# Swapping side chains on a nanobody against a phosphoesterase

The target is a phosphoesterase: MKIGIISDSHDNIEAIDRAVELLNKEYVQLTIHLGDIVSPFCFDYFRRLKSDFIGIFGNNDGEVLFLQQKSEGKLFKPPYEIEIEGKDFILMHEPFGINKLANEYDYVLYGHLHRIDIRQTQKGMIINPGELCGCLTKRRTMAILDTAKNTVKLMDV

The starting nanobody, numbered sequentially along its chain: QVQLVETGGGLVQAGGSLRLSCAASGNSIRNFMLGWYRQAPGKQRELVAAIIKKGITFYADSVQGRFTISRDNAKNAVYLQMNSLTPEDTAVYFCNALRVTFYDGLRIENYWGQGTQVTVSS

Computed backbone of the complex, before any changes:
Amino acid sequence: MKIGIISDSHDNIEAIDRAVELLNKEYVQLTIHLGDIVSPFCFDYFRRLKSDFIGIFGNNDGEVLFLQQKSEGKLFKPPYEIEIEGKDFILMHEPFGINKLANEYDYVLYGHLHRIDIRQTQKGMIINPGELCGCLTKRRTMAILDTAKNTVKLMDV
Amino acid sequence: QVQLVETGGGLVQAGGSLRLSCAASGNSIRNFMLGWYRQAPGKQRELVAAIIKKGITFYADSVQGRFTISRDNAKNAVYLQMNSLTPEDTAVYFCNALRVTFYDGLRIENYWGQGTQVTVSS
């Protein structure tokens, strides 16, 4: 199963629009946003995803009620657990206890640091897709996880 | 279907303790992330404590070291032990059960209790 993983989009509409196009071309079944969307109006673009969508709030997501409305209830307070086809995922914005959680979860996903972190673990992977916005690093990135192969494709946006 | 009912709220003096209970009926909560939230008048509902199905616990900074969340899957219940209470802990406390799965589509099961009032007098 292919899962799109994005984080820290920070109102970069151009990056969001391009990411949606790429995610649709890759035929991902689910897109996970790891927080710092910021403007609720970014959902006018995320609504173009052909996949399902879930996300978590980041530390810069201040318009909580409006974000909930625009996402149609698909944003959750981290830490957040999801079971995907028998695999256990934990979603965080700010990382906490990553290495300990990797012993309990197949996939540990986090954002916030605006840094790519893709590591194999005993059970699966630790994944930070980097920043979609490119605002701190000048590099717009996202990840596509293949749970069947236990591999990540890092993509420039 | 899951229905949640909170009990154990009430009036307590500052420095005191209360234990909240949340009984679930219908389906088992074994595979749910369970939480306690609170809402003071004029404020947004905030997370107090959460316990995931694997038993790892998370706490708001304001309650860390004073509150303890626990679950009893055999009794289909979740608890919040609240110690060293202050007037700032006064709120309606809500039990939450959340399960998100993806198999052949996204499924979100998100259940709330009706809440129990906790009032801490100075």
């Amino acid at each position: 199963m292919k899962i799109g993983i994005i984080s820290d989009s920070h109102d970069n509409i151009e990056a969001i629009d391009r990411a949606v196009e790429l995610l649709n071309k890759e035929y991902v079944q689910l897109t996970i946003h790891l927080g710092d969307i910021v403007s609720p109006f970014c959902f006018d673009y995320f609504r173009r995803l052909k996949s399902d969508f879930i996300g978590i709030f980041g530390n810069n997501d201040g318009e909580v009620l409006f974000l909930q409305q625009k996402s149609e209830g698909k944003l959750f307070k981290p830490p957040y657990e999801i079971e995907i086809e028998g695999k256990d995922f934990i979603l965080m914005h700010e990382p906490f206890g990553i290495n300990k959680l990797a012993n309990e979860y197949d996939y540990v996903l986090y954002g916030h640091l605006h840094r790519i972190d893709i590591r194999q673990t005993q059970k699966g992977m630790i994944i930070n897709p980097g920043e979609l916005c490119g605002c701190l690093t000048k590099r717009r990135t996202m990840a596509i996880l293949d749970t069947a192969k236990n591999t990540v494709k890092l993509m420039d946006v | 279907q899951v229905q949640l009912v909170e009990t154990g709220g009430g009036l307590v003096q500052a420095g005191g303790s209360l234990r909240l209970s949340c009984a679930a009926s219908g389906n088992s909560i074994r595979n749910f992330m369970l939480g306690w939230y609170r809402q003071a008048p004029g404020k947004q509902r905030e997370l107090v404590a959460a316990i995931i199905k694997k038993g790892i616990t998370f706490y708001a900074d304001s309650v860390q070291g004073r509150f303890t969340i626990s679950r009893d899957n055999a009794k289909n219940a979740v608890y919040l032990q609240m110690n060293s209470l202050t007037p700032e802990d006064t709120a309606v406390y809500f039990c939450n059960a959340l399960r998100v799965t993806f198999y052949d589509g996204l499924r979100i099961e998100n259940y709330w209790g009706q809440g129990t009032q906790v009032t801490v007098s100075s």

Every structure and binding verdict here comes from computation, not measurement.

## 1. Leu98 to Arg, Phe102 to Leu, Tyr103 to Phe

As a result of these three CDR3 swaps, predicted affinity falls sharply. In the starting design, our first incumbent, binder Leu98 rests against target Phe76 and Tyr80, while binder Phe102 and Tyr103 hold the stretch around target Glu83 and Glu85. The candidate cannot be placed reliably on the target, and no single swap can be blamed.

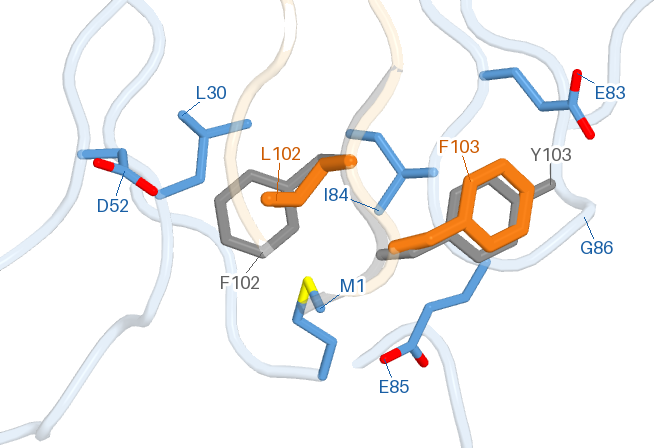
Phe102 to Leu and Tyr103 to Phe, with old side chains in gray, new ones in orange, and target residues, including Leu30, Glu83 and Ile84, in blue. Dashes in these pictures mark polar contacts in a single prediction; a bond that most other predictions lack is treated as absent in the text.

## 2. Phe58 to Met, Phe102 to Ile, Tyr103 to Lys

Of the two, the incumbent and this candidate, the better predicted binder is the incumbent, by far. Three aromatic rings go at once, including CDR2's Phe58, which lies against target Pro79. No trustworthy complex emerges to show what the replacements do.

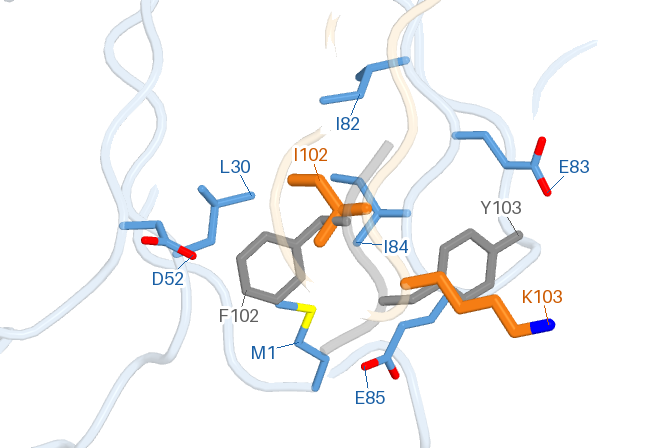
Phe102 to Ile and Tyr103 to Lys, near target Leu30, Glu83 and Ile84.

## 3. Phe102 to Ile

With Phe102 to Ile alone, the nanobody is predicted to bind much less tightly. The ring sits among target Met1, Gln29, Leu30, Asp52 and Ile84, while the residue's backbone hydrogen-bonds to those of target Glu83 and Glu85. Ile leaves no dependable binding mode. It is hydrophobic too, so the pocket probably needs the ring's reach and flat shape.

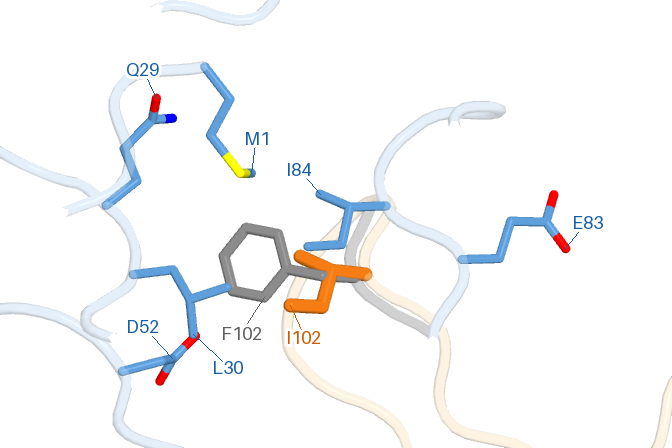
Phe102 to Ile, among target Met1, Gln29, Leu30, Asp52 and Ile84.

## 4. Lys53 to Arg, Val100 to Ile, Tyr103 to Pro

The prediction classes this candidate as affinity-preserving, so the incumbent stays. In CDR2, Arg53 keeps the lysine's salt bridges to target Glu83 and Asp88. Binder Ile100 touches target Tyr80 and Ile82, as Val does, and adds Phe76. Binder Pro103 gives up the tyrosine's contacts, and neighboring Phe102 loses its backbone bond to target Glu85. Either the tyrosine matters little or gains offset losses.

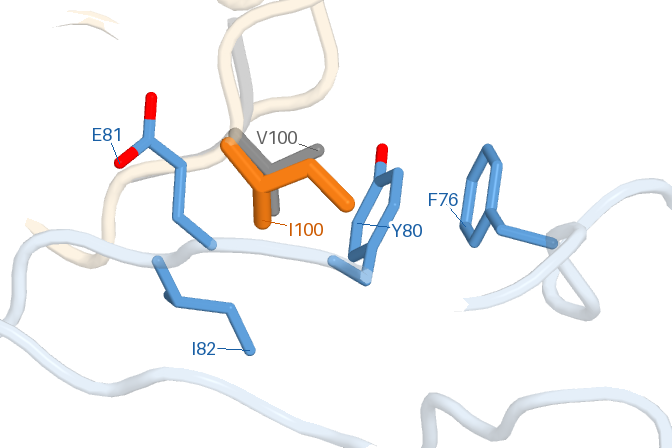
Val100 to Ile, beside target Phe76, Tyr80 and Ile82.

## 5. Thr101 to Glu, Gly105 to Asn, Leu106 to Phe

What these CDR3 swaps produce is weaker predicted binding. Binder Phe106 keeps the leucine's contacts with target Asp52, Ile54 and Lys74 and adds Leu30, Phe53 and Ile82, but other contacts along the binder loop slip. Binder Glu101 brings a negative charge close to target Glu83, a plausible source of repulsion, while binder Asn105 finds no lasting partner.

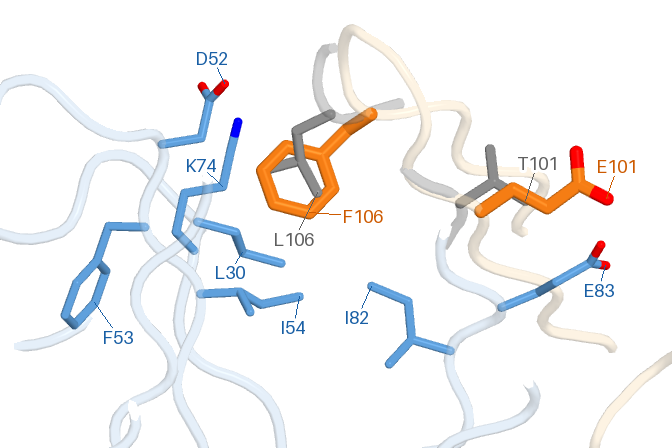
Leu106 to Phe and Thr101 to Glu, with target Asp52, Ile54, Lys74 and Glu83.

## 6. Thr101 to Pro, Phe102 to Gln, Tyr103 to Leu

These three swaps cause a steep drop in computed affinity, with no credible placement on the target. Gln replaces the binder's pocket-filling ring with a polar amide, and Pro may distort the backbone that pairs with target Glu83 and Glu85.

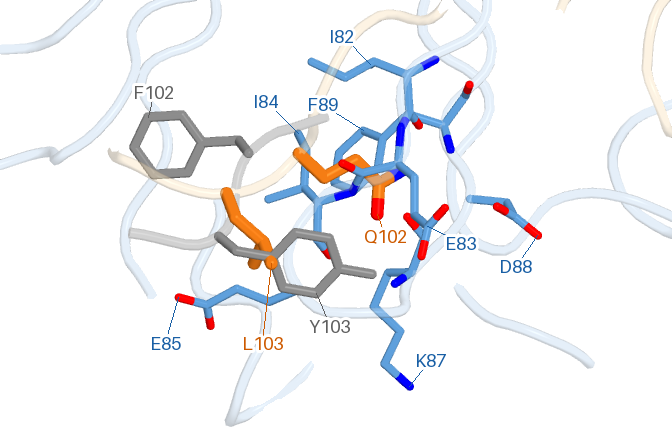
Phe102 to Gln and Tyr103 to Leu, overlaid on the incumbent's pose near target Glu83, Ile84 and Glu85.

## 7. Lys54 to His, Phe102 to Leu, Tyr103 to Lys

Between this candidate and the incumbent, the prediction strongly prefers the incumbent. CDR2's Lys54 forms a salt bridge with target Asp88 and a hydrogen bond to the backbone of target Glu104, which a shorter, mostly neutral His would struggle to keep. The new complex is too uncertain to read, and losing binder Phe102 could be explanation enough.

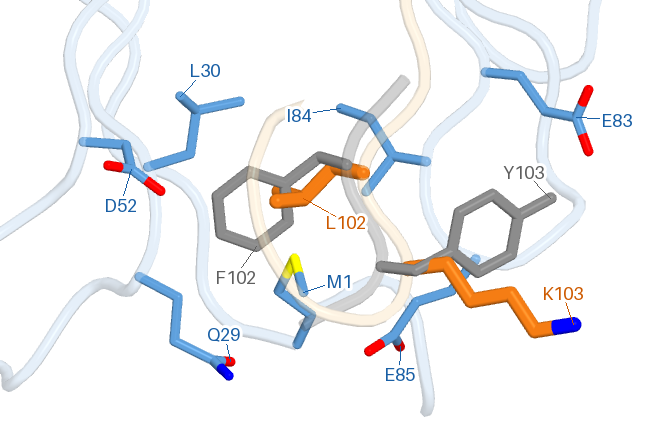
Phe102 to Leu and Tyr103 to Lys, near target Met1, Leu30, Glu83 and Glu85.

## 8. Lys53 to Asp, Ile56 to Glu, Ile108 to Pro

With these swaps, the modelled nanobody appears to bind far less tightly and finds no convincing position. Binder Asp53 reverses a charge that pairs with target Glu83 and Asp88. The other swaps remove hydrophobic side chains lying against target Leu101 and Phe76. Repulsion from the acidic surface is a likely contributor, though it is not tested alone.

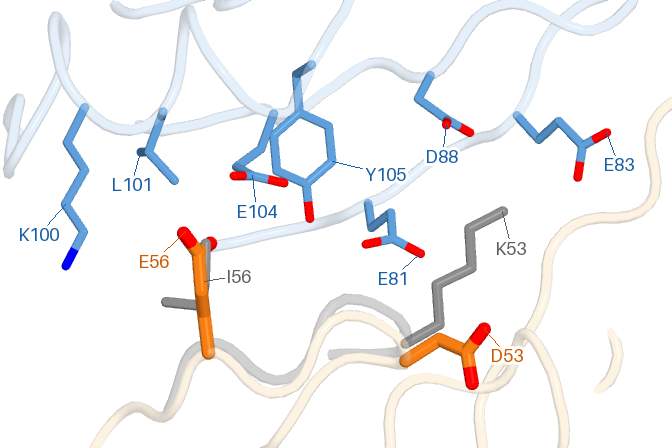
Ile56 to Glu and Lys53 to Asp, overlaid on the incumbent's pose near target Glu83, Asp88, Leu101 and Glu104.

## 9. Val100 to Ile, Tyr103 to Leu, Gly105 to Glu

This combination is predicted to preserve affinity, and it is not kept. Binder Ile100 again reaches target Phe76. Binder Leu103 still touches target Glu85 but loses the hydrogen bond to Glu83, which suggests that bond is dispensable. Binder Glu105, like the glycine before it, only grazes target Asp52, perhaps explaining why this added acid is tolerated.

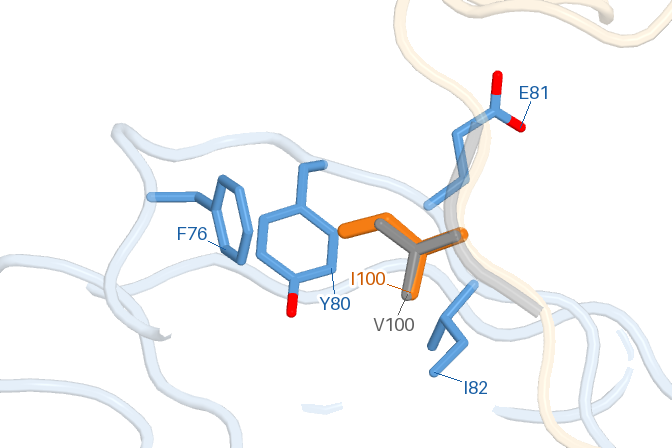
Val100 to Ile, with target Phe76, Tyr80 and Ile82.

## 10. Ile52 to Thr

What Ile52 to Thr produces is tighter predicted binding. In CDR2, the isoleucine leans on target Glu81 and Tyr105. Thr keeps the Glu81 contact and hydrogen-bonds to Tyr105, so a small hydroxyl-bearing residue seems to suit this polar spot. Elsewhere, binder Met33, Ile56 and Val100 gain contacts with target Glu81, Glu104 and Ile54, respectively. This candidate becomes the incumbent.

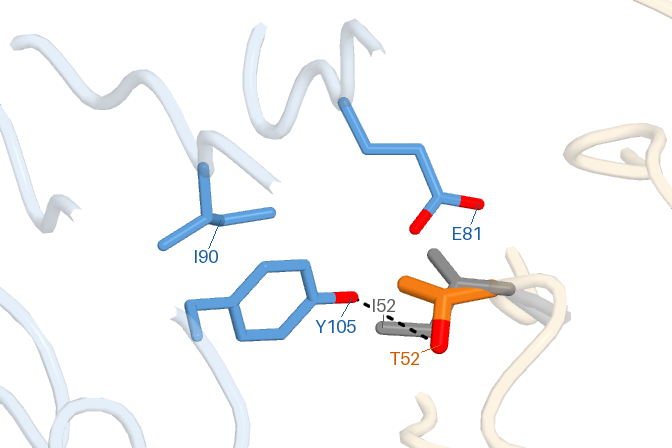
Ile52 to Thr, beside target Glu81, Ile90 and Tyr105.

## 11. Gly55 to Arg, Val100 to Ile, Tyr103 to His

After these three swaps, expected affinity holds, and the incumbent stays. CDR2 position 55 has no stable target contact as Gly or Arg. Binder His103 hydrogen-bonds to target Glu85 instead of the tyrosine's partner, Glu83. Binder Ile100 once more adds target Phe76 without a net benefit.

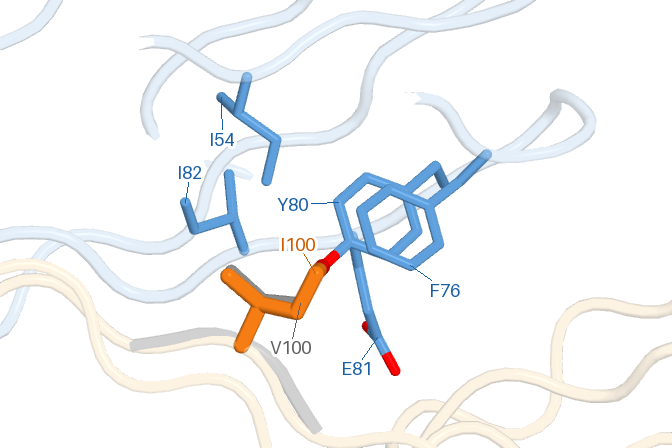
Val100 to Ile, among target Ile54, Phe76, Tyr80 and Ile82.

## 12. Met33 to Leu

Of the incumbent and the Met33 to Leu candidate, neither is the better predicted binder. In CDR1, Met lies along target Pro79, Tyr80 and Glu81. Leu retains only Glu81, while binder Phe58 picks up target Ile90. The methionine's wider reach seems unnecessary, but the swap is not adopted here.

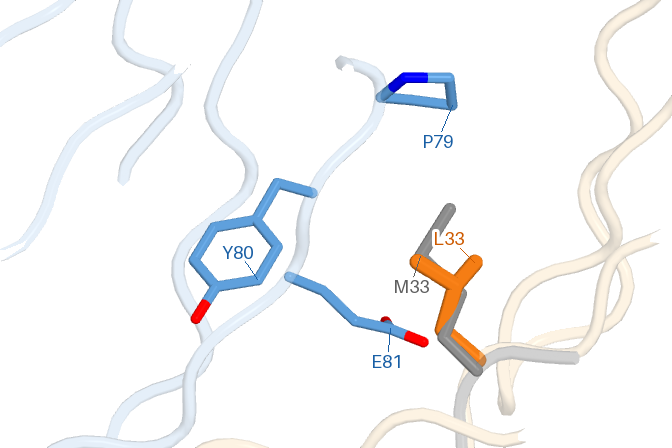
Met33 to Leu, along target Pro79, Tyr80 and Glu81.

## 13. Met33 to Leu, Arg99 to Leu, Val100 to Ala

With these swaps, the nanobody is predicted to bind more tightly, and all three carry forward. The swapped residues' contacts do not explain why. Binder Leu33 only skims the target, Leu99 loses the arginine's faint touch on target Glu83, and binder Ala100 lets go of target Ile54. However, binder Ala50 and Phe58 now reach target Pro79 and Leu101, respectively, so smaller side chains may let CDR2 settle closer.

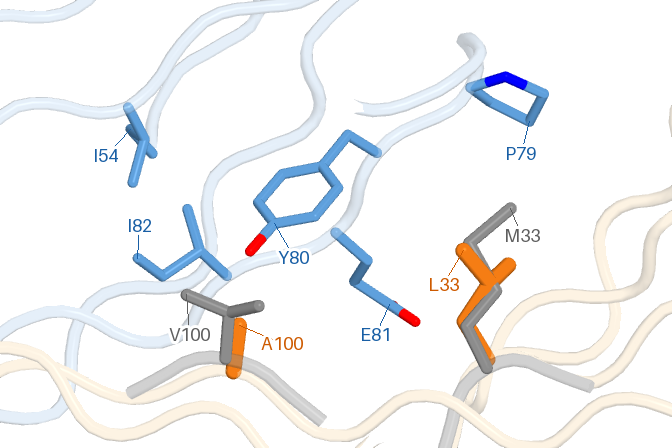
Val100 to Ala and Met33 to Leu, near target Pro79, Tyr80, Glu81 and Ile82.

## 14. Thr57 to Pro, Ala100 to Thr, Tyr103 to His

The prediction classes this candidate as affinity-enhancing, making it the incumbent. Binder Thr100 keeps the alanine's contacts and adds a hydrogen bond to target Tyr80. Binder His103 bonds to target Glu83 and rests on Glu85, which the outgoing tyrosine only brushes. CDR2's Pro57 makes no lasting contact.

Elsewhere, binder Leu106 gains a backbone hydrogen bond to target Asp52, and binder Lys53 loses its salt bridge to target Glu83. The new bonds plausibly outweigh that loss, but the swaps share the credit.

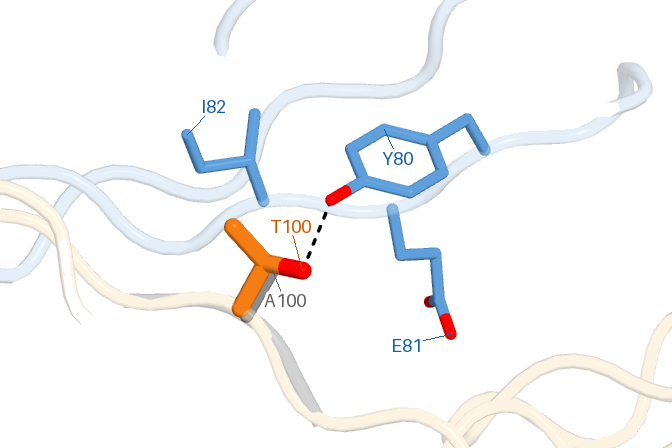
Ala100 to Thr, beside target Tyr80, Glu81 and Ile82.

## 15. Thr100 to Leu

What Thr100 to Leu yields is weaker modelled binding. Leu reaches target Phe76 but cannot hydrogen-bond to Tyr80, and binder Ala50 loses target Pro79. Extra hydrophobic bulk here seems a poor trade for the hydroxyl, so Thr stays.

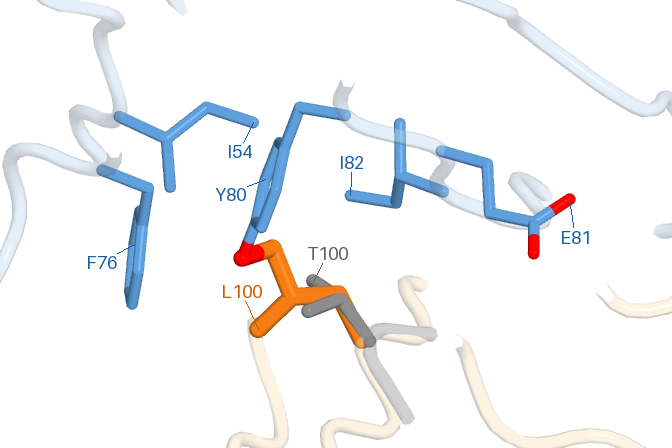
Thr100 to Leu, among target Phe76, Tyr80 and Ile82.

## 16. Leu33 to Glu, Thr101 to Ser, Ile108 to Val

As a result of these swaps, predicted affinity decreases. Binder Glu33 gains a hydrogen bond to the backbone of target Glu81 but sits near its negative charge. Binder Val108 keeps target Phe76 and loses Lys74, while binder position 101 remains peripheral. The binder's Ala50 contact and Leu106 backbone bond also disappear. Repulsion and looser packing may both contribute.

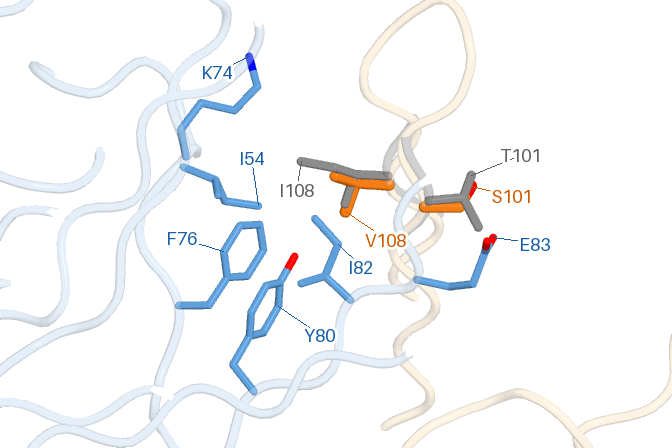
Ile108 to Val and Thr101 to Ser, near target Lys74, Phe76, Ile82 and Glu83.

## What this target wants

The best design is candidate 14, predicted to bind far better than the start: QVQLVETGGGLVQAGGSLRLSCAASGNSIRNFLLGWYRQAPGKQRELVAAITKKGIPFYADSVQGRFTISRDNAKNAVYLQMNSLTPEDTAVYFCNALLTTFHDGLRIENYWGQGTQVTVSS

It carries Met33 to Leu, Ile52 to Thr, Thr57 to Pro, Arg99 to Leu, Val100 to Thr and Tyr103 to His.

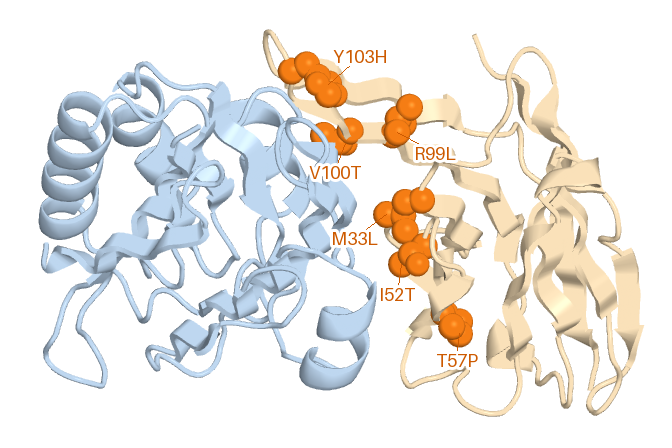
The final complex, with the target in pale blue, the binder in pale orange and side chains that differ from the start as orange spheres.

The predictions favor a CDR3 whose backbone pairs with target Glu83 and Glu85 and sets Phe102 into the pocket by target Leu30 and Ile84. Binder Leu98, Leu106 and Ile108 supply hydrophobic contacts around target Ile54, Phe76 and Tyr80. At binder position 100, a small, hydrogen-bonding Thr is preferred to Leu, while position 103 tolerates several side chains.

In CDR2, the predictions favor Thr52 for its bond to target Tyr105. They are also consistent with keeping positive charges at binder positions 53 and 54, facing target Asp88, and hydrophobic binder Ile56 and Phe58 against target Leu101.

Above all, they argue against replacing binder Phe102, since every candidate without it fares far worse. Acids at binder positions 33, 53 and 101, near the target's own acids, also look unfavorable, though each is tested only alongside other swaps.